Antibody variants against a DUF924-domain-containing protein

The target is a DUF924-domain-containing protein from Penicillium subrubescens: MAPKTYKDVLDFWFGAKSSRDYLRPKPFWYGSPADDKYVRKHLSECYEAARDGTLDHWRVRGKGEGALTLILLLDQVPRNIFRDTPEAYATDSKAVSVSRYAIERDSL

The starting antibody Fv is: VH: QVQLQQSGPEDVKPGASVKISCKASGYSLAKTINFWNWVKQSPGKGLEWLAHIFDDGSSYYNPSLKSRATLTVDKSSSTVYLELRSLTSEDSSVYYCARVEYDIDDIPKLYWGQGTTVTVSS VL: DIVMTQTPSSLPVSLGDQASISCRSSQSLVDDDGDNWLEWYLQKPGQSPKLLIYKASDRFSGVPDRFSGSGSGTDFTLKISRVEAEDLGIYYCFQNYEPPFTFGAGTKLELK

Predicted complex (target, then binder):
């Protein structure tokens, strides 16, 4: 089942907060070909939405969790999906911008 | 308080372009990440959301604009611009800018410009 | 696109009346935190819209407590407990759940 919300993406990546696996390292973080296929299957649609701006409002949702999810989708996820290609880095500048936005918002 | 001042009214012919400015002034401008929005109000009709842009240039446009609009931001002057191209009589409207700021608890602060009337006539 | 259906289109009242305005969305506006991304605006003649309610039920700063929002998911209501002359104008509901963001068609609150 593909994640649809920023909490779904965070649960996929970090484990659900209620689970014993929460924040424990996940095998797919380390980039085997099977793990990359797993990430691609589940997060490609979310990545494309984040890339294309349809999720930009997540910058201001979930008391920071929406922004965290955007950073994950724009920074980490394409490294799995597009490993060893220039596309893995195509959204790095947007990820940096979301990170700066989140920091400046916290200073309000 | 942040205040938004929009550029003045425009009378133009069909097929022309207009560029509307919206300048923010007031307290806390340097600390704020701007979530700028543009809203259209046609005569006798309600409100239509057109697009948003962040200070970093990230933007999203309502498909109803049919790629005829461009938003830009000049962060140094705290000004956002809406350019509309290939105007028709259906574009005759009041155009509002609005700026939204959110705190960490997702509580909004919202500011509106005074509106800019665009009239497209032959 | 999320369609916002607002009723009634016109609501004649006397000062002091209670007023109730309905807004229905074509899909749920609740996020997984339980927040409903539905706002209510008032636009008086010749003025820009003003935010009254955000997250379906939270009053914006400075908005009198005679304004209350309720509802969740797809069905939302704005109530004015005692209409005052300054409350007359056109009320809009607005979803900011997902782009393109959309307004309802408006409800004109006017004197009988």
């Amino acid at each position: 089942m593909a994640p649809k919300t920023y909490k779904d993406v965070l649960d996929f990546w970090f484990g659900a907060k209620s689970s014993r696996d929460y924040l424990r390292p996940k095998p797919f973080w380390y980039g085997s070909p099977a793990d990359d296929k797993y990430v691609r299957k589940h997060l490609s649609e979310c990545y494309e939405a984040a890339r294309d701006g349809t999720l930009d409002h997540w910058r201001v949702r979930g008391k920071g969790e929406g922004a965290l999810t955007l950073i994950l989708l724009l920074d980490q996820v394409p490294r799995n999906i597009f490993r060893d290609t220039p596309e893995a880095y195509a959204t790095d500048s947007k990820a940096v911008s979301v990170s700066r936005y989140a920091i400046e918002r916290d200073s309000l | 308080q942040v205040q938004l001042q929009q550029s003045g009214p425009e009378d133009v012919k069909p097929g022309a372009s207009v560029k509307i400015s919206c300048k923010a002034s007031g307290y806390s401008l340097a600390k704020t990440i701007n979530f700028w929005n543009w809203v259209k109000q046609s005569p006798g009709k309600g409100l239509e959301w057109l697009a948003h842009i962040f200070d970093d240039g990230s933007s999203y446009y309502n498909p109803s604009l049919k790629s005829r609009a461009t938003l830009t931001v000049d962060k140094s002057s705290s000004t956002v611009y809406l350019e509309l191209r290939s105007l028709t009589s259906e574009d005759s409207s009041v155009y509002y800018c609005a700026r939204v700021e959110y705190d960490i608890d997702d509580i909004p602060k919202l500011y509106w410009g005074q509106g800019t009337t665009v009239t497209v006539s032959s | 696109d999320i369609v916002m259906t607002q009723t009634p289109s016109s609501l004649p009242v006397s000062l002091g009346d209670q007023a109730s305005i309905s807004c229905r969305s074509s899909q749920s506006l609740v996020d997984d935190d339980g927040d409903n991304w539905l706002e209510w605006y008032l636009q008086k003649p010749g003025q820009s819209p003003k935010l009254l309610i955000y997250k379906a039920s939270d009053r914006f700063s400075g908005v009198p407590d005679r304004f209350s929002g309720s509802g969740s998911g797809t069905d939302f209501t704005l109530k004015i407990s005692r209409v005052e002359a300054e409350d007359l104008g056109i009320y809009y509901c607005f979803q900011n759940y997902e782009p393109p963001f959309t307004f309802g068609a408006g409800t004109k609150l006017e004197l009988k």

All the complexes we discuss are modeled, so every binding outcome is a prediction rather than a measurement.

Numbering each chain sequentially, we begin by changing VH aspartate 56 to glutamine, in CDR-H2. This candidate is predicted to bind worse. The aspartate forms a salt bridge with target Arg59 and rests against Ser97, whereas glutamine finds no lasting contact. The negative charge appears to matter here, and the start remains the working design.

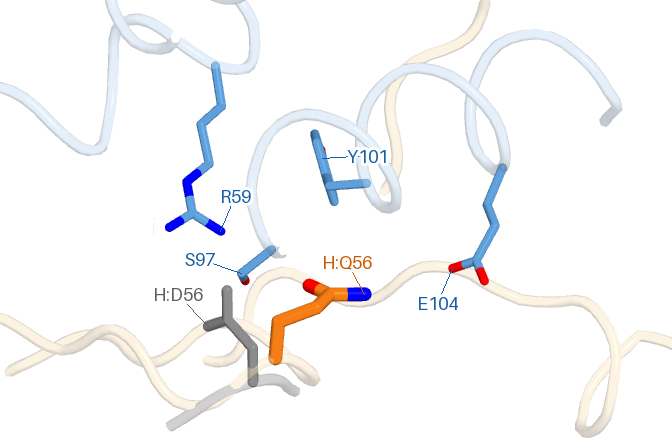
VH aspartate 56 to glutamine is shown with target Arg59 and Ser97, with the old side chain gray, the new one orange and the target blue. The close-ups each come from a single predicted structure, whose polar contacts are dashed; the text goes by what most predictions agree on, which may be fewer bonds.

Next we change VL aspartate 33 to serine, in CDR-L1, which is predicted to improve binding. Serine keeps the hydrogen bond to target Tyr6 and gives up a salt bridge with Lys7, but it also removes a negative charge from beside target Glu65. Relief of that repulsion may outweigh the lost bridge. The serine joins the working design.

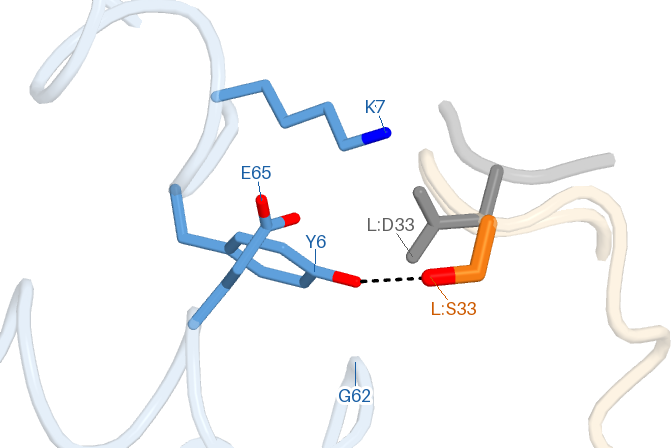
VL aspartate 33 to serine is shown with target Tyr6, Lys7 and Glu65.

Now take two edits together, VH isoleucine 33 to glutamate in CDR-H1 and VH serine 58 to glycine in CDR-H2. The pair is predicted to bind far worse and is dropped. Glutamate lies against target Tyr101 as isoleucine did, but brings its charge close to target Glu104. Glycine loses the serine's hydrogen bonds to target Asp56 and Lys94. Either edit could be responsible.

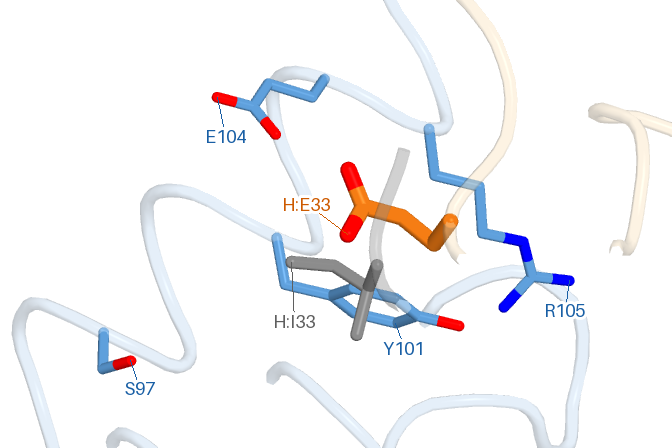
VH isoleucine 33 to glutamate is shown with target Tyr101, Glu104 and Arg105.

Another candidate combines VH isoleucine 33 to arginine with VH aspartate 106 to threonine, in CDR-H3. It is predicted to impair binding severely, and we keep neither edit. In the working design, the isoleucine touches target Tyr101 and the aspartate pairs with target Arg105. Losing those interactions is a plausible cause, but this candidate cannot be placed reliably on the target, so we have no new contacts to interpret.

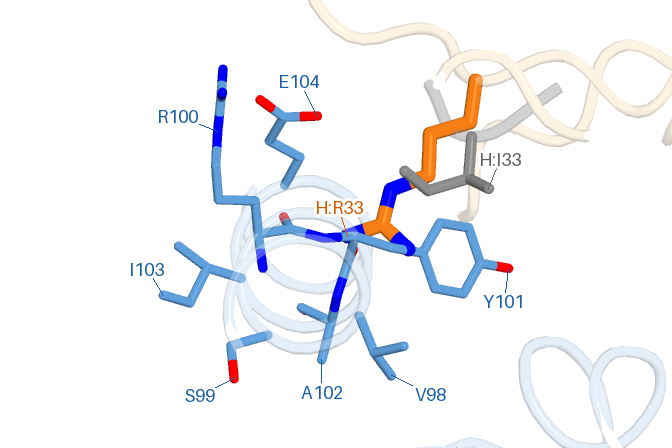
VH isoleucine 33 to arginine is laid onto the working design's pose, with target Arg100, Tyr101 and Glu104.

What about VH histidine 52 to glycine, in CDR-H2, with VL tyrosine 97 to aspartate, in CDR-L3? This candidate is predicted to bind worse and is set aside. The histidine only grazes target Asp56, and glycine makes no stable contact. At VL position 97, the backbone hydrogen bond moves from target His57 to Arg61. VH Ile33 and Tyr60 actually gain contacts, so the interface offers no clear explanation.

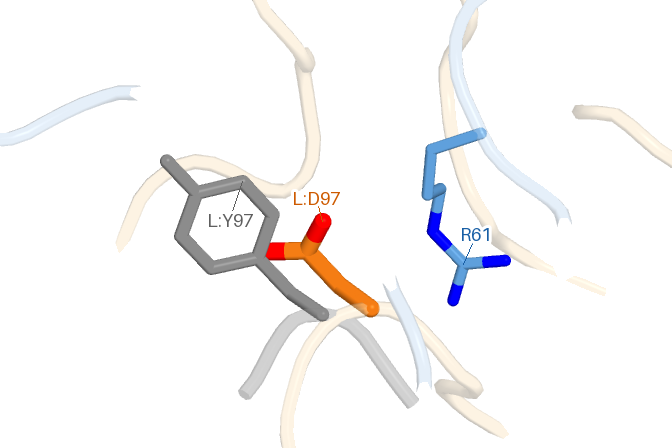
VL tyrosine 97 to aspartate is shown with target Arg61.

Changing VH serine 58 to arginine, on its own, is predicted to impair binding greatly. In place of the serine's hydrogen bonds to target Asp56 and Lys94, arginine makes a salt bridge with that aspartate and a hydrogen bond to the target's Ala50 backbone. But it also sits near the target's positive Arg59 and Lys94. Repulsion and bulk probably cost more than the bridge returns, and we keep serine.

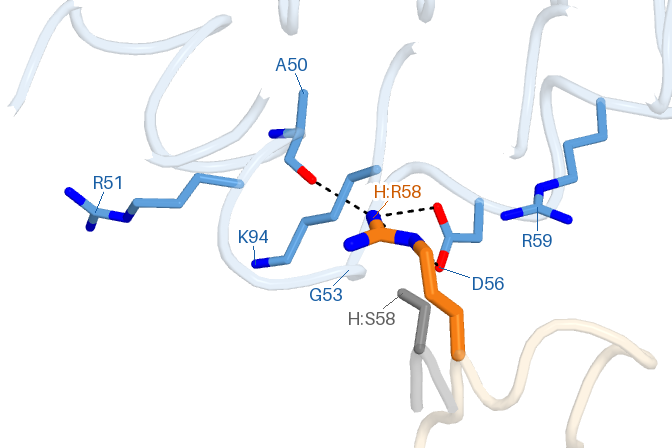
VH serine 58 to arginine is shown with target Ala50, Asp56, Arg59 and Lys94.

In CDR-L3, we pair VL tyrosine 97 to phenylalanine with VL proline 99 to aspartate. The result is predicted to bind worse and is not kept. Phenylalanine preserves the backbone hydrogen bond to target His57 and adds one to Arg61. The proline rests against His57, while aspartate only brushes that patch. This suggests the proline is missed, although we cannot separate the two edits.

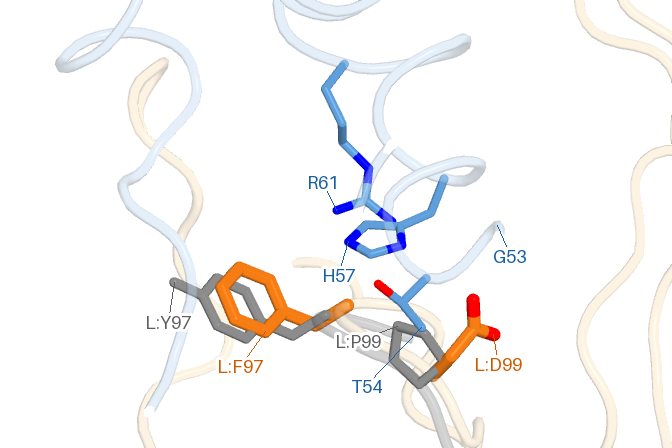
VL tyrosine 97 to phenylalanine and VL proline 99 to aspartate are shown with target Gly53, Thr54, His57 and Arg61.

Back in CDR-H3, we change VH isoleucine 104 to lysine, and the candidate is predicted to bind better. Isoleucine contacts target Arg105 and Asp106, and lysine contacts only the latter. A positive charge may suit that acidic neighbor, though no salt bridge appears. Nearby, VH Asp106 picks up contacts with target Arg61, Gly62 and Lys63. We carry the lysine forward.

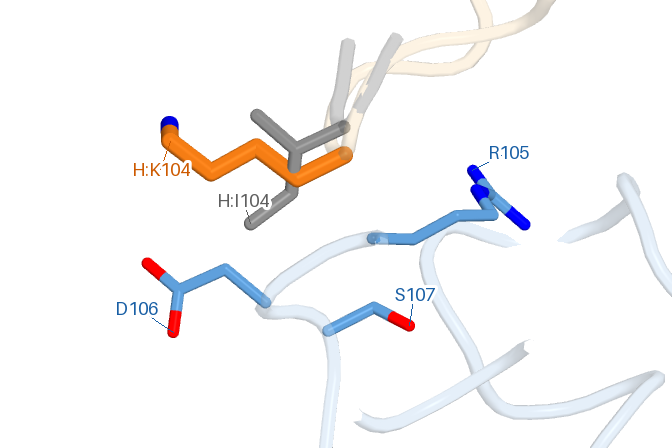
VH isoleucine 104 to lysine is shown with target Arg105, Asp106 and Ser107.

The next edit, VL aspartate 32 to tryptophan in CDR-L1, is predicted to impair binding. The aspartate hydrogen bonds to target Thr5 and the backbone of Lys7. Tryptophan lies against target Tyr6, Lys7 and Glu65 but makes neither bond, and VL Ser33 loses its bond to Tyr6 too. Bulk seems a poor substitute for this polar network, so aspartate stays.

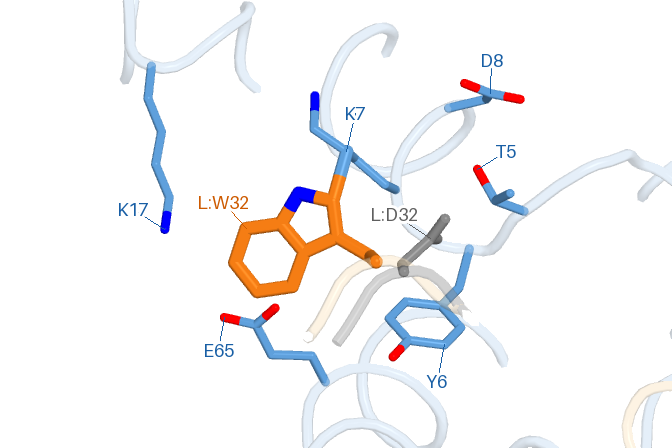
VL aspartate 32 to tryptophan is shown with target Thr5, Tyr6, Lys7 and Glu65.

Consider now VH lysine 31 to glycine, in CDR-H1, with VH phenylalanine 54 to leucine, in CDR-H2. Together they are predicted to improve binding, and both enter the working design. The lysine has no persistent contact, and glycine just reaches target Glu104. Leucine sits against target Asp56 and Arg59, as phenylalanine did. Elsewhere, VH Phe35 gains packing with target Asp56 and Val60, and the VL Tyr97 backbone bonds to target Arg61, while VH Asp106 loses contacts along target residues 61 to 63. The interface may settle differently, but we cannot credit either edit alone.

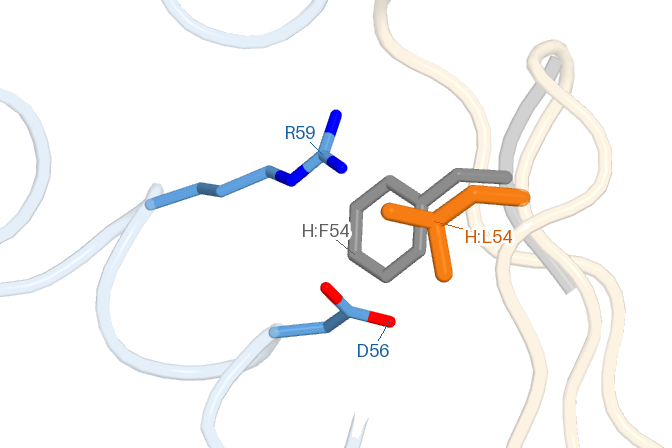
VH phenylalanine 54 to leucine is shown with target Asp56 and Arg59.

With VH threonine 32 to asparagine, in CDR-H1, predicted binding is about the same. Threonine already hydrogen bonds to target Glu104. Asparagine does too, adding a backbone hydrogen bond and some packing there, apparently without net benefit. The working design keeps threonine.

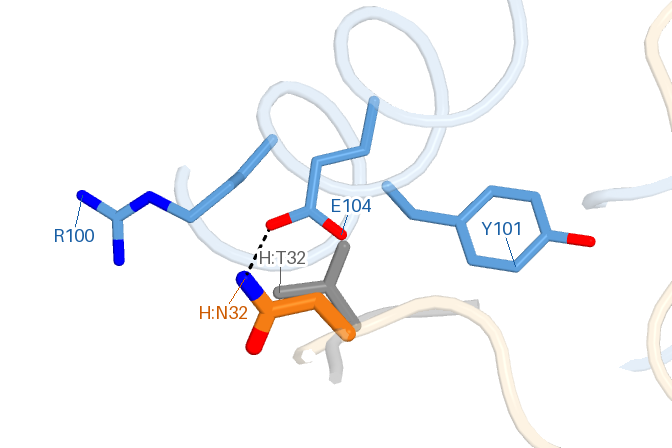
VH threonine 32 to asparagine is shown with target Arg100, Tyr101 and Glu104.

Changing VL tryptophan 37 to tyrosine, in CDR-L1, leaves predicted binding essentially unchanged. Tryptophan touches target Val60 and Arg61. Tyrosine keeps only Arg61, while VL Asp31 gains a hydrogen bond to target Tyr6. Either ring seems adequate, and we stay with tryptophan.

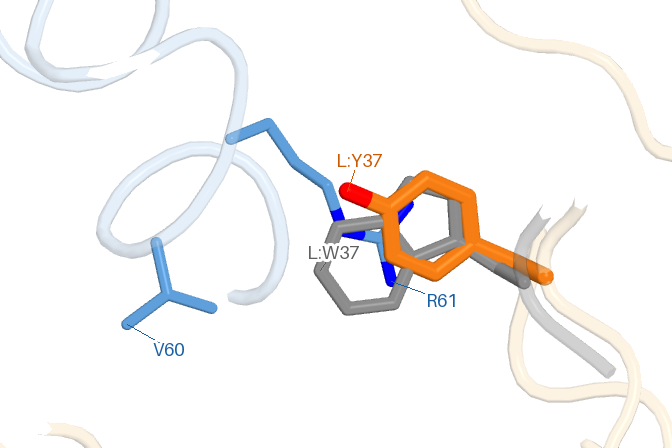
VL tryptophan 37 to tyrosine is shown with target Val60 and Arg61.

In CDR-H1, VH phenylalanine 35 to asparagine gives a candidate predicted to bind worse. The ring nestles against target Asp56, Val60 and Tyr101, whereas asparagine merely skims Arg59. The salt bridge from VH Asp56 to target Arg59 also disappears. A small polar side chain probably leaves this space underfilled, and the edit is dropped.

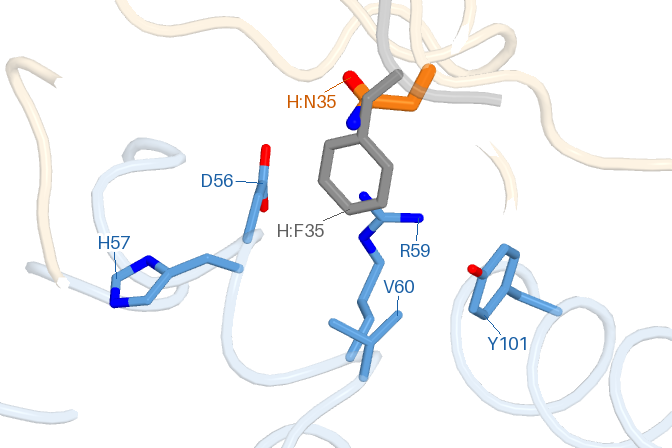
VH phenylalanine 35 to asparagine is shown with target Asp56, Arg59, Val60 and Tyr101.

At the same position, VH phenylalanine 35 to tyrosine is predicted to make little difference to binding. Tyrosine preserves the ring's packing and adds a hydrogen bond to the backbone of target Asp56. Taken with the asparagine result, this suggests that the ring is what counts. Phenylalanine remains.

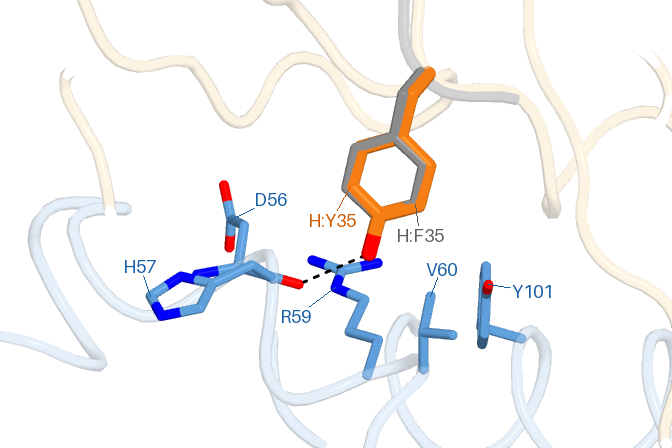
VH phenylalanine 35 to tyrosine is shown with target Asp56, Val60 and Tyr101.

The best design overall carries VL aspartate 33 to serine, VH isoleucine 104 to lysine, VH lysine 31 to glycine and VH phenylalanine 54 to leucine. It is predicted to bind far better than the start, and its sequence is: VH: QVQLQQSGPEDVKPGASVKISCKASGYSLAGTINFWNWVKQSPGKGLEWLAHILDDGSSYYNPSLKSRATLTVDKSSSTVYLELRSLTSEDSSVYYCARVEYDKDDIPKLYWGQGTTVTVSS VL: DIVMTQTPSSLPVSLGDQASISCRSSQSLVDDSGDNWLEWYLQKPGQSPKLLIYKASDRFSGVPDRFSGSGSGTDFTLKISRVEAEDLGIYYCFQNYEPPFTFGAGTKLELK

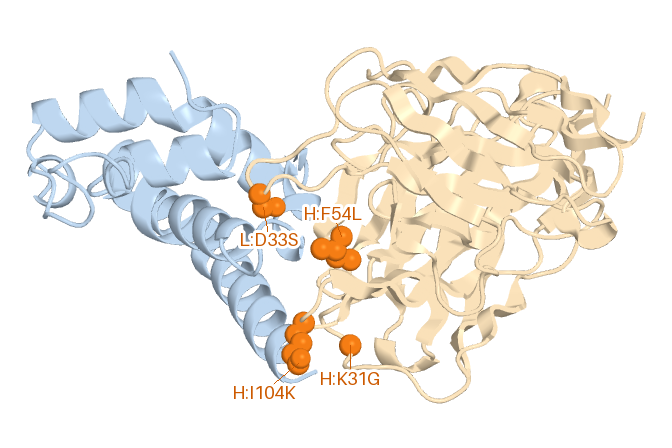
The final complex is shown with the target pale blue, the binder pale orange and the side chains that differ from the start as orange spheres.

So what does this target want from a binder? The predictions favor an aromatic ring at VH 35 against target Val60 and Tyr101, with nonpolar packing from VH Ile33 and Leu54. They favor keeping aspartates at VH 56 and 106, facing target Arg59 and Arg105, a small hydrogen-bonding residue at VH 58, and lysine over isoleucine at VH 104. On VL, the preferred set is a hydrogen-bonding aspartate at 32, neutral serine at 33, an aromatic ring at 37 against target Arg61, and probably proline at 99 against target His57.

The predictions argue against placing a charge beside a like one, trading fitted hydrogen bonds for bulk, or removing the ring at VH 35. On a surface where acids and bases sit this close together, even a salt bridge has to be weighed against its neighbors.